# Fitting a minibinder to a bacterial deaminase-reductase domain

How can a small protein cover exposed hydrophobic side chains while accommodating the charges scattered among them? That is the problem at this site on a bacterial bifunctional deaminase-reductase C-terminal domain-containing protein. Our 89-residue minibinder meets it with a helix and several strands.

Target: MTPYSSDPPDETGFNALMEHSDTLLMGRNTYDAIMGFGVWPYDGLTVRVMTHNPVEPRYQEQFVSGELRLVLAALWDQGARHVYLDGGNLVRQALQADLVDTLTLSSVPVLLGKGIPLFGTDIPVSHWHPAQVKTLPSGIVQVSYQRKQGG

Starting binder: SPYVDEYVRLFVRFRFDDENVIVYVYRFDEESGEYVLTNERVVSYEMWEISLDFLFENSIIPKLNGYEDEDGEDYVDIYVLARRRRPRR

A model of the two together, with the target as the first chain:
């Protein structure tokens, strides 16, 4: 029995992701974690997985390797215009290289008693404008930030 | 929309070790009426965080249980309606 008969409200921000992004770039650890669930929500996106040790793809994903700045440049040359970076390690690398234009942070409404640092300790200082704050029906709070120009 | 979202019923169990997390993924089998183990992996705490973020970002979570301290305080159980997107037929 499915609870949906039409396009539902965007409970998790997923529909906004699909609407505003043409490409999803993730690290290998993120890919491995996702593949363990046996579901794929990303049909319709160009998906690239950063790894030097590719595996046989199960969907439409492709594997890429190399320095993040060069990978992003190649994606641009291939037509990507809105690349979503998925995974804390990849986001951290992108922040270190000042490659992030928009930062969206999602807070899940669960305390598990084990803390994980949001960004770590090795990211250079950067400054951001708050752009949007949303509370989603799922209870997720999203805060979007735009990178300040003129640095 | 040229795509349709379907939801797959999963039960996900996290068992915490000193340095690692064991992730058990069960998928509900409509024919048997039972959750069937489909994946078991040992992952780092970093990958556990990624797994949890994925589930919350892409799924409806009708139930998340704290584990019982008296018997197995090392578990976290999550019932998940996991999103699968496919082309509309």
């Amino acid at each position: 029995m499915t609870p949906y008969s039409s396009d539902p409200p965007d409970e998790t921000g997923f529909n906004a992701l699909m609407e505003h992004s043409d490409t999803l770039l993730m690290g290998r650890n993120t890919y491995d974690a996702i593949m363990g669930f046996g579901v794929w929500p990303y049909d319709g996106l160009t998906v690239r997985v950063m790894t030097h040790n590719p595996v046989e793809p199960r969907y439409q994903e492709q594997f890429v390797s190399g320095e993040l700045r060069l990978v992003l440049a190649a994606l641009w040359d291939q037509g990507a215009r809105h690349v979503y970076l998925d995974g804390g390690n990849l986001v951290r690398q992108a922040l270190q290289a000042d490659l992030v234009d928009t930062l969206t942070l999602s807070s899940v409404p669960v305390l598990l008693g084990k803390g994980i640092p949001l960004f770590g300790t090795d990211i250079p200082v950067s400054h951001w404008h708050p752009a949007q704050v949303k509370t989603l029906p799922s209870g997720i709070v999203q805060v979007s930030y735009q990178r300040k120009q003129g640095g | 929309s040229p795509y349709v979202d379907e939801y797959v019923r999963l039960f996900v169990r996290f068992r915490f070790d000193d340095e690692n997390v064991i992730v058990y993924v069960y998928r509900f089998d409509e024919e048997s009426g039972e959750y069937v183990l489909t994946n078991e992996r040992v992952v780092s705490y970093e990958m556990w965080e990624i797994s949890l973020d994925f589930l919350f970002e892409n799924s409806i979570i009708p139930k998340l249980n704290g584990y019982e301290d008296e018997d197995g305080e090392d578990y976290v159980d999550i019932y998940v309606l996991a999103r699968r997107r496919r082309p509309r037929r």

The structures are computed, so read every effect on binding as a forecast rather than a measurement. Each design mutates the running best, initially the starting binder, and is compared with it. Mutated positions always belong to the binder.

## 1. I50→F + L52→I + R86→K

Q: Helix residue I50 rests against target N29, T30 and A33, L52 has no steady partner, and R86 grazes target D43. What do these replacements do?

A: Predicted binding is about unchanged, so the start remains the running best. The binder shifts, and F50 trades target N29 for I34 and D86. Gains and losses may cancel.

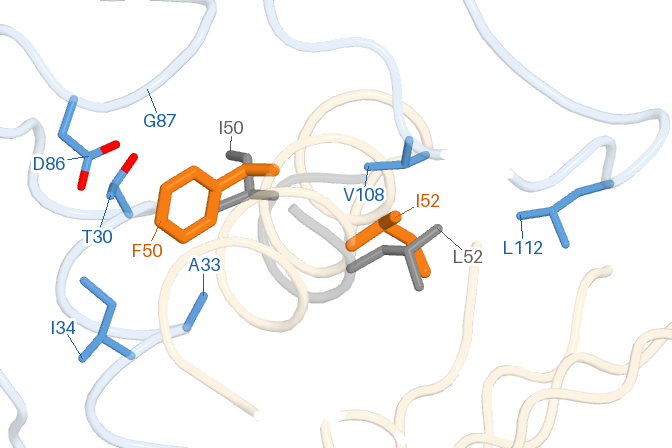
I50→F + L52→I near target T30, I34 and V108, with old side chains gray, new ones orange and target residues blue. In every panel, a dashed line is a polar contact in that particular model; the text goes by what most predictions agree on, which may be fewer bonds.

## 2. D5→H + R83→K + R86→M

Q: On the strands, R83 lies against target F14 and P41, while D5 and R86 make little or no contact. How does this trio fare?

A: It is predicted to impair binding. The binder shifts and K83 only brushes target N15 and P41, suggesting that charge alone cannot replace arginine's broad tip.

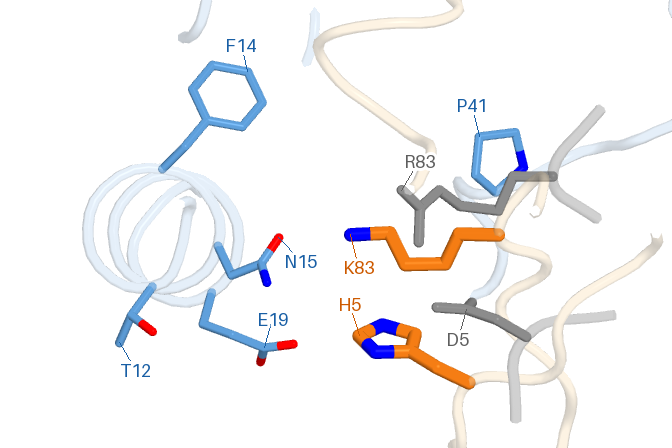
D5→H + R83→K near target F14, N15, E19 and P41.

## 3. V8→M + I50→V + S51→V

Q: Strand residue V8 touches target V39; on the helix, I50 meets target N29, T30 and A33, and S51 meets target F37. What follows from resizing them?

A: The design is predicted to diminish binding greatly. The binder cannot be placed reliably, so no contacts explain why.

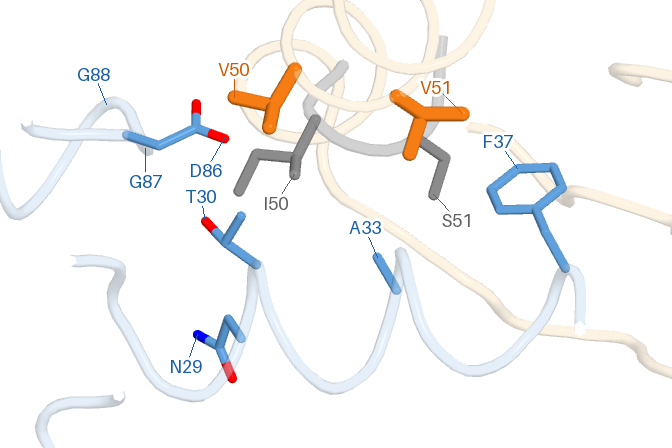
I50→V + S51→V near target N29, T30, A33 and F37.

## 4. E49→F + E57→K

Q: On the helix, E49 touches target I116, while E57 hydrogen-bonds through its backbone to target T12 and sits near target D86. What if both acids go?

A: This is predicted to boost binding greatly and becomes the running best. F49 spreads over target K114, G115 and I116. K57 keeps the backbone bond, touches target F14, hydrogen-bonds to target Y84 and forms a salt bridge with D86. Turning repulsion into attraction probably helps, though the ring may share the credit.

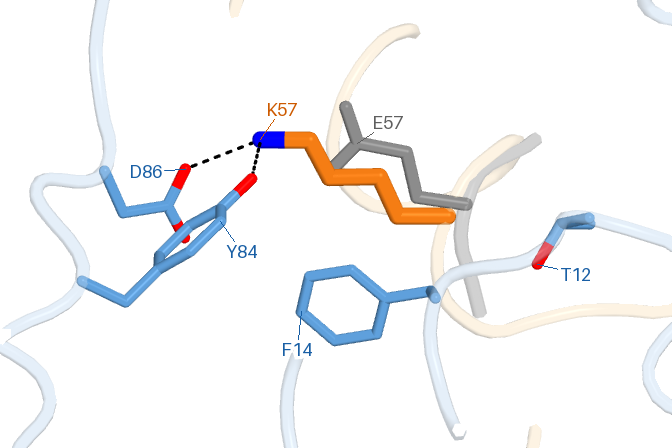
E57→K beside target T12, F14, Y84 and D86.

## 5. D5→T + S51→L + F56→Y

Q: D5 has no steady partner, while helix residues S51 and F56 touch target F37 and V108, respectively. How does added helix bulk fare?

A: The combination is predicted to impair binding severely. L51 adds target A33 and Y56 adds target I140, but binder I50 loses target N29. Larger side chains may unsettle the helix.

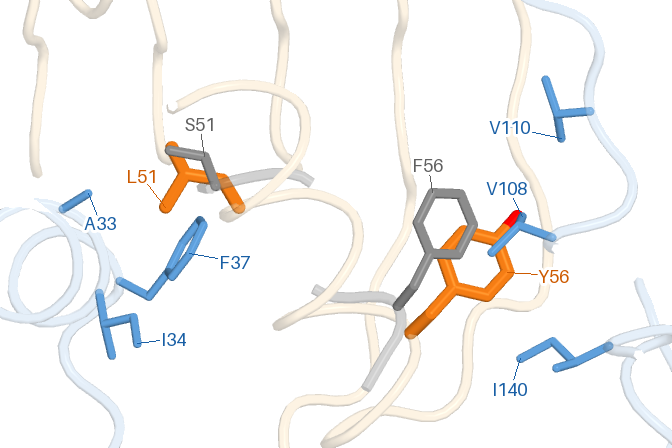
S51→L + F56→Y near target A33, F37, V108 and I140.

## 6. K57→S + N65→E

Q: K57 engages target T12, F14, Y84 and D86, whereas strand residue N65 has no lasting contact. What happens when both change?

A: These mutations are predicted to diminish binding sharply. S57 makes only a backbone hydrogen bond with target N15. Losing lysine's network is the likely cause, although E65 is not tested alone.

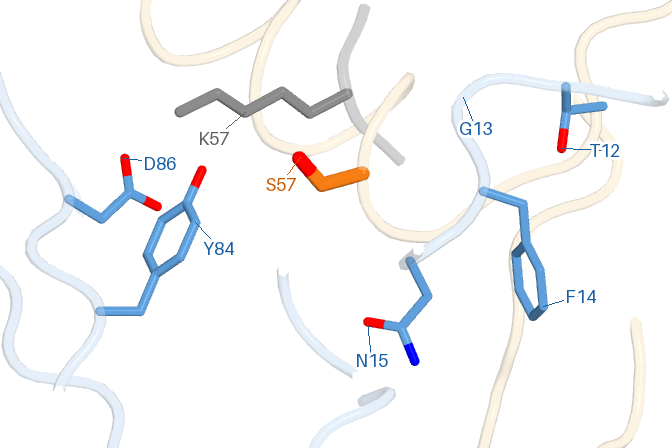
K57→S near target N15, Y84 and D86.

## 7. E46→I + M47→L

Q: Early in the helix, E46 skims target I116 and M47 touches target N29. What do branched hydrophobic residues do here?

A: They are predicted to impair binding greatly. I46 settles against I116 and L47 retains N29, so the local contacts leave the drop unexplained.

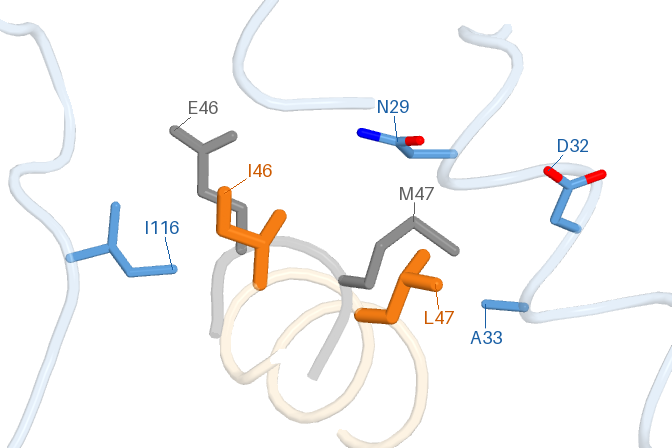
E46→I + M47→L near target N29 and I116.

## 8. V25→E + A82→L

Q: Strand residues V25 and A82 touch target F37 and V39, respectively. What comes of adding charge and bulk?

A: Predicted binding holds roughly steady, and the running best stands. Both positions keep their partners, suggesting some tolerance here.

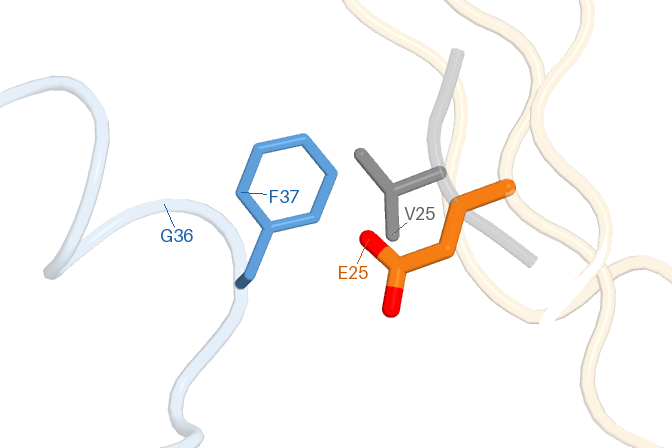
V25→E beside target G36 and F37.

## 9. W48→F + P62→E + D74→E

Q: Helix residue W48 touches target L112 and K114. On the strands, P62 lacks a steady partner and D74 forms a salt bridge with K114. What do these substitutions bring?

A: They are predicted to improve binding, and all carry forward into the running best. F48 keeps only L112, E74 preserves the bridge, and E62 stays unengaged. The contacts reveal no clear cause, and no mutation earns sole credit.

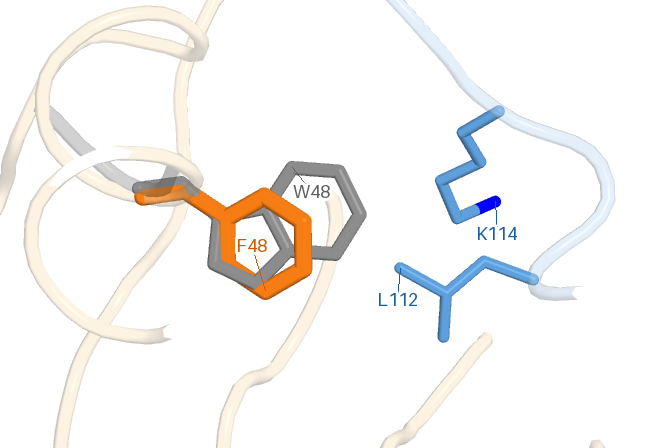
W48→F beside target L112 and K114.

## 10. N39→E + N58→Y + R85→Y

Q: Strand residue N39 touches target G36, and helix residue N58 meets target P41. Strand residue R85 bonds backbone to backbone with target W40 and touches P41 and D43. How do an acid and two tyrosines compare?

A: This design is predicted to diminish binding substantially. Y58 adds target F14, Y42 and a hydrogen bond to D86, but Y85 merely grazes W40. Losing R85's hold may outweigh those gains.

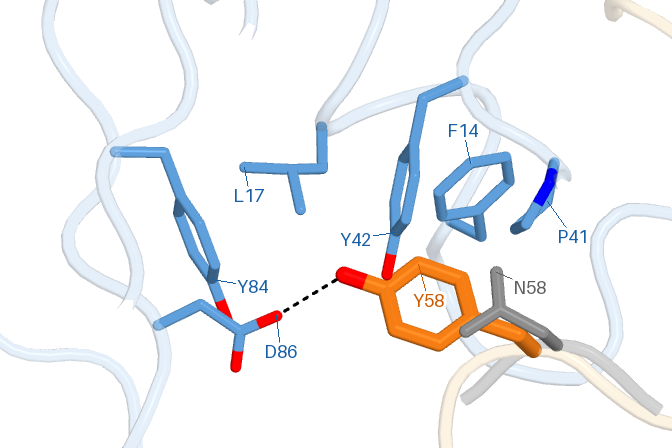
N58→Y among target F14, P41, Y42 and D86.

## 11. Y3→K + L55→I

Q: Strand residue Y3 lies on target D43 and G44, and helix residue L55 on target F37. What if a ring becomes a charge and a branch moves?

A: The pair is predicted to impair binding. K3 forms a salt bridge with D43 but leaves G44, while I55 keeps F37. The ion pair may be worth less than tyrosine's packing.

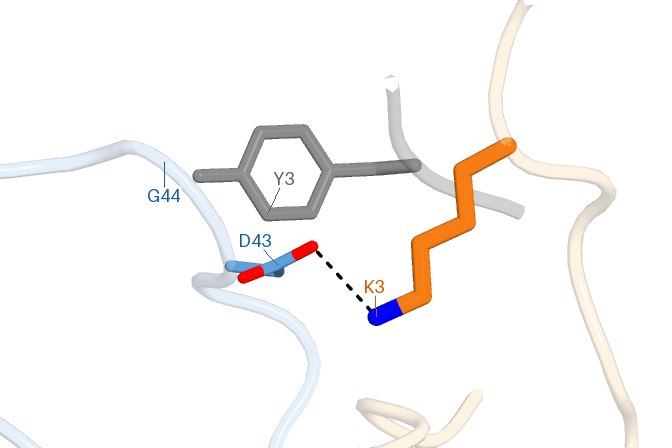
Y3→K beside target D43 and G44.

## 12. V25→I + M47→Q

Q: V25 touches target F37, and M47 now meets target N29 and A33. What do an extra carbon and an amide change?

A: Predicted binding hardly moves, so neither is kept. I25 adds target G36 and Q47 hydrogen-bonds to N29, perhaps only repaying the cost of shedding water.

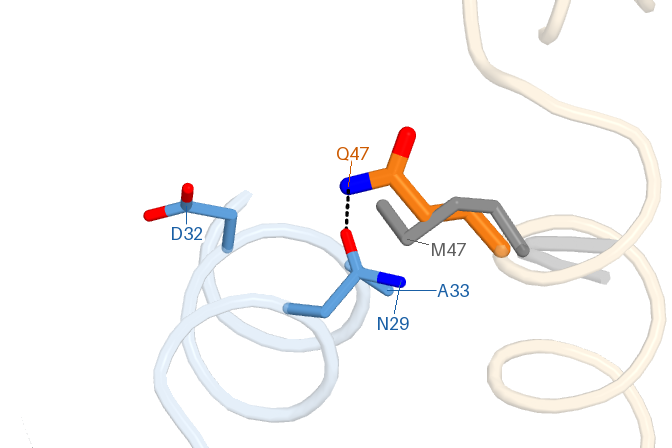
M47→Q near target N29, D32 and A33.

## 13. R41→M + S59→F + P87→R

Q: On the strands, R41 hydrogen-bonds to target D32's backbone, while S59 and P87 brush target T12 and D43, respectively. How do their replacements fare?

A: Together they are predicted to diminish binding. M41 touches target G36, F59 reaches target V39 and P41, and R87 finds no steady partner. Losing the hydrogen bond and binder Y3's contacts may be responsible.

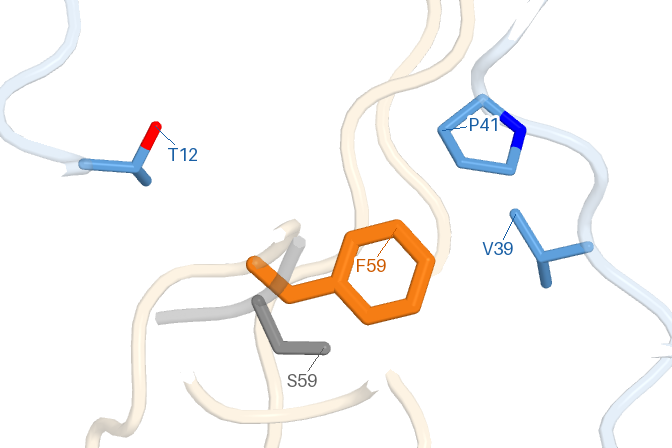
S59→F near target T12, V39 and P41.

## 14. S51→M + R83→L

Q: S51 touches target F37, while R83 meets target F14 and hydrogen-bonds to target P41's backbone. What if both turn hydrophobic?

A: The change is predicted to impair binding. M51 adds target A33, L83 touches P41 without the bond, and binder K57 loses target T12 and F14. Crowding or the missing arginine could explain it.

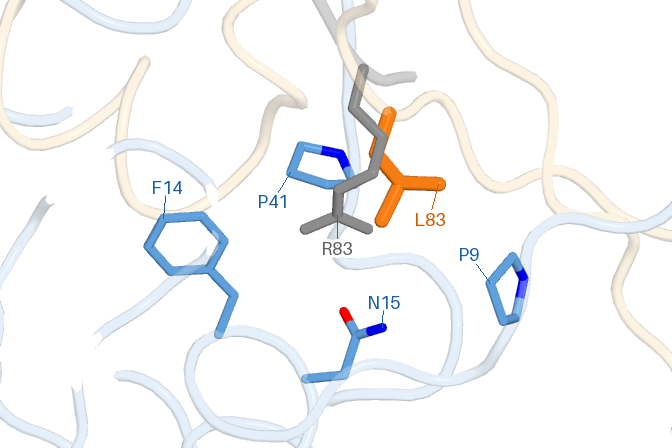
R83→L near target F14, N15 and P41.

## 15. Y3→R + V25→I + F49→Y

Q: Y3 covers target D43 and G44, V25 meets target F37, and F49 spans target K114 to I116. Where does this combination land?

A: It is predicted to diminish binding. R3 forms a salt bridge with D43 but leaves G44, I25 keeps F37, and Y49 hydrogen-bonds to G115's backbone but leaves K114. The polar gains may not repay the lost packing.

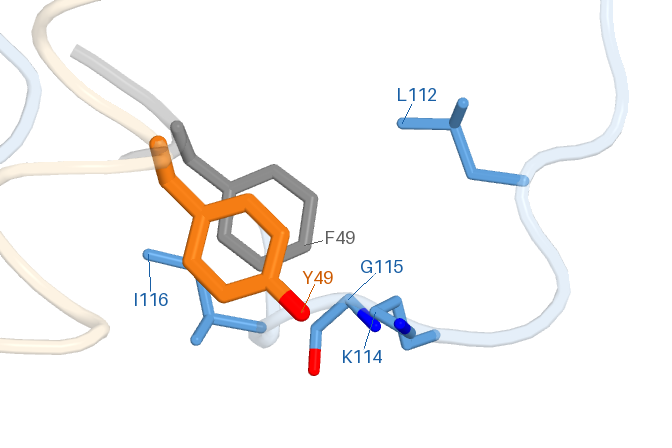
F49→Y beside target K114, G115 and I116.

## 16. V8→I + F56→N + R86→H

Q: V8 touches target V39, F56 rests on target V108, and R86 skims target D43. What results from replacing them?

A: These mutations are predicted to impair binding. I8 and H86 keep similar contacts, while N56 trades V108 for target I140 and a hydrogen bond to target S106. This patch probably prefers phenylalanine's nonpolar ring.

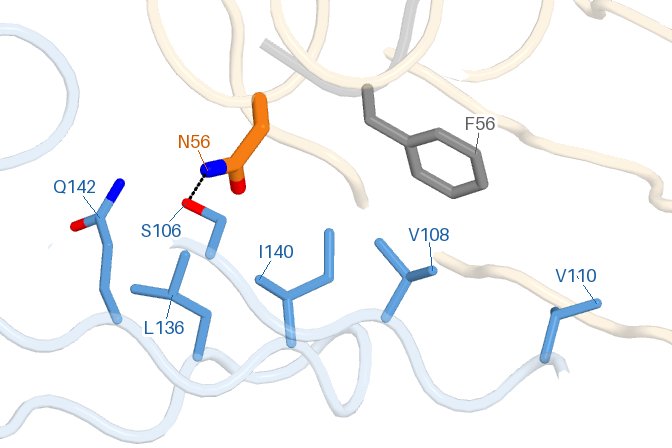
F56→N near target S106, V108 and I140.

## What this target wants

The overall best is design 9, carrying W48→F + E49→F + E57→K + P62→E + D74→E. It is predicted to improve binding greatly over the start.

Final binder: SPYVDEYVRLFVRFRFDDENVIVYVYRFDEESGEYVLTNERVVSYEMFFISLDFLFKNSIIEKLNGYEDEDGEEYVDIYVLARRRRPRR

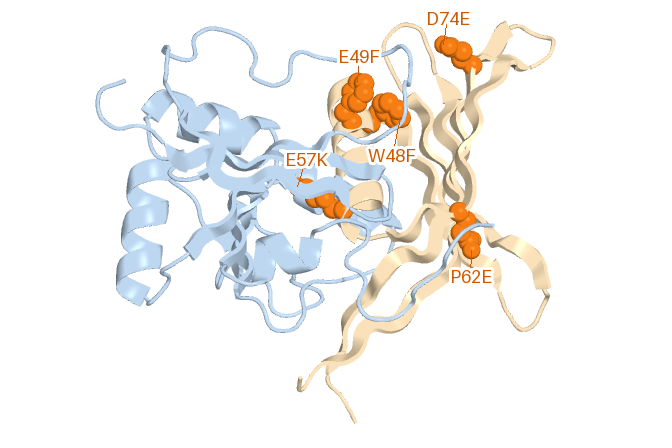
The final complex, with the target pale blue, the binder pale orange and mutated side chains as orange spheres.

On the binder's helix, the predictions favor lysine at 57, facing target D86 and Y84, and phenylalanines at 48, 49 and 56, against target L112, I116 and V108. Binder F54 and L55, with hydrophobic strand residues, cover the patch around target F37, where a small serine at binder position 51 appears preferable. The favored strands retain binder Y3, an acid at 74 opposite target K114, and binder R41, R83 and R85, which hydrogen-bond to the target's backbone. Binder position 25 seems tolerant.

The predictions argue against an acid or serine at binder position 57, bulk at 51, a positive charge at 3, and replacing those arginines. Because every design combines mutations, these preferences remain inferences.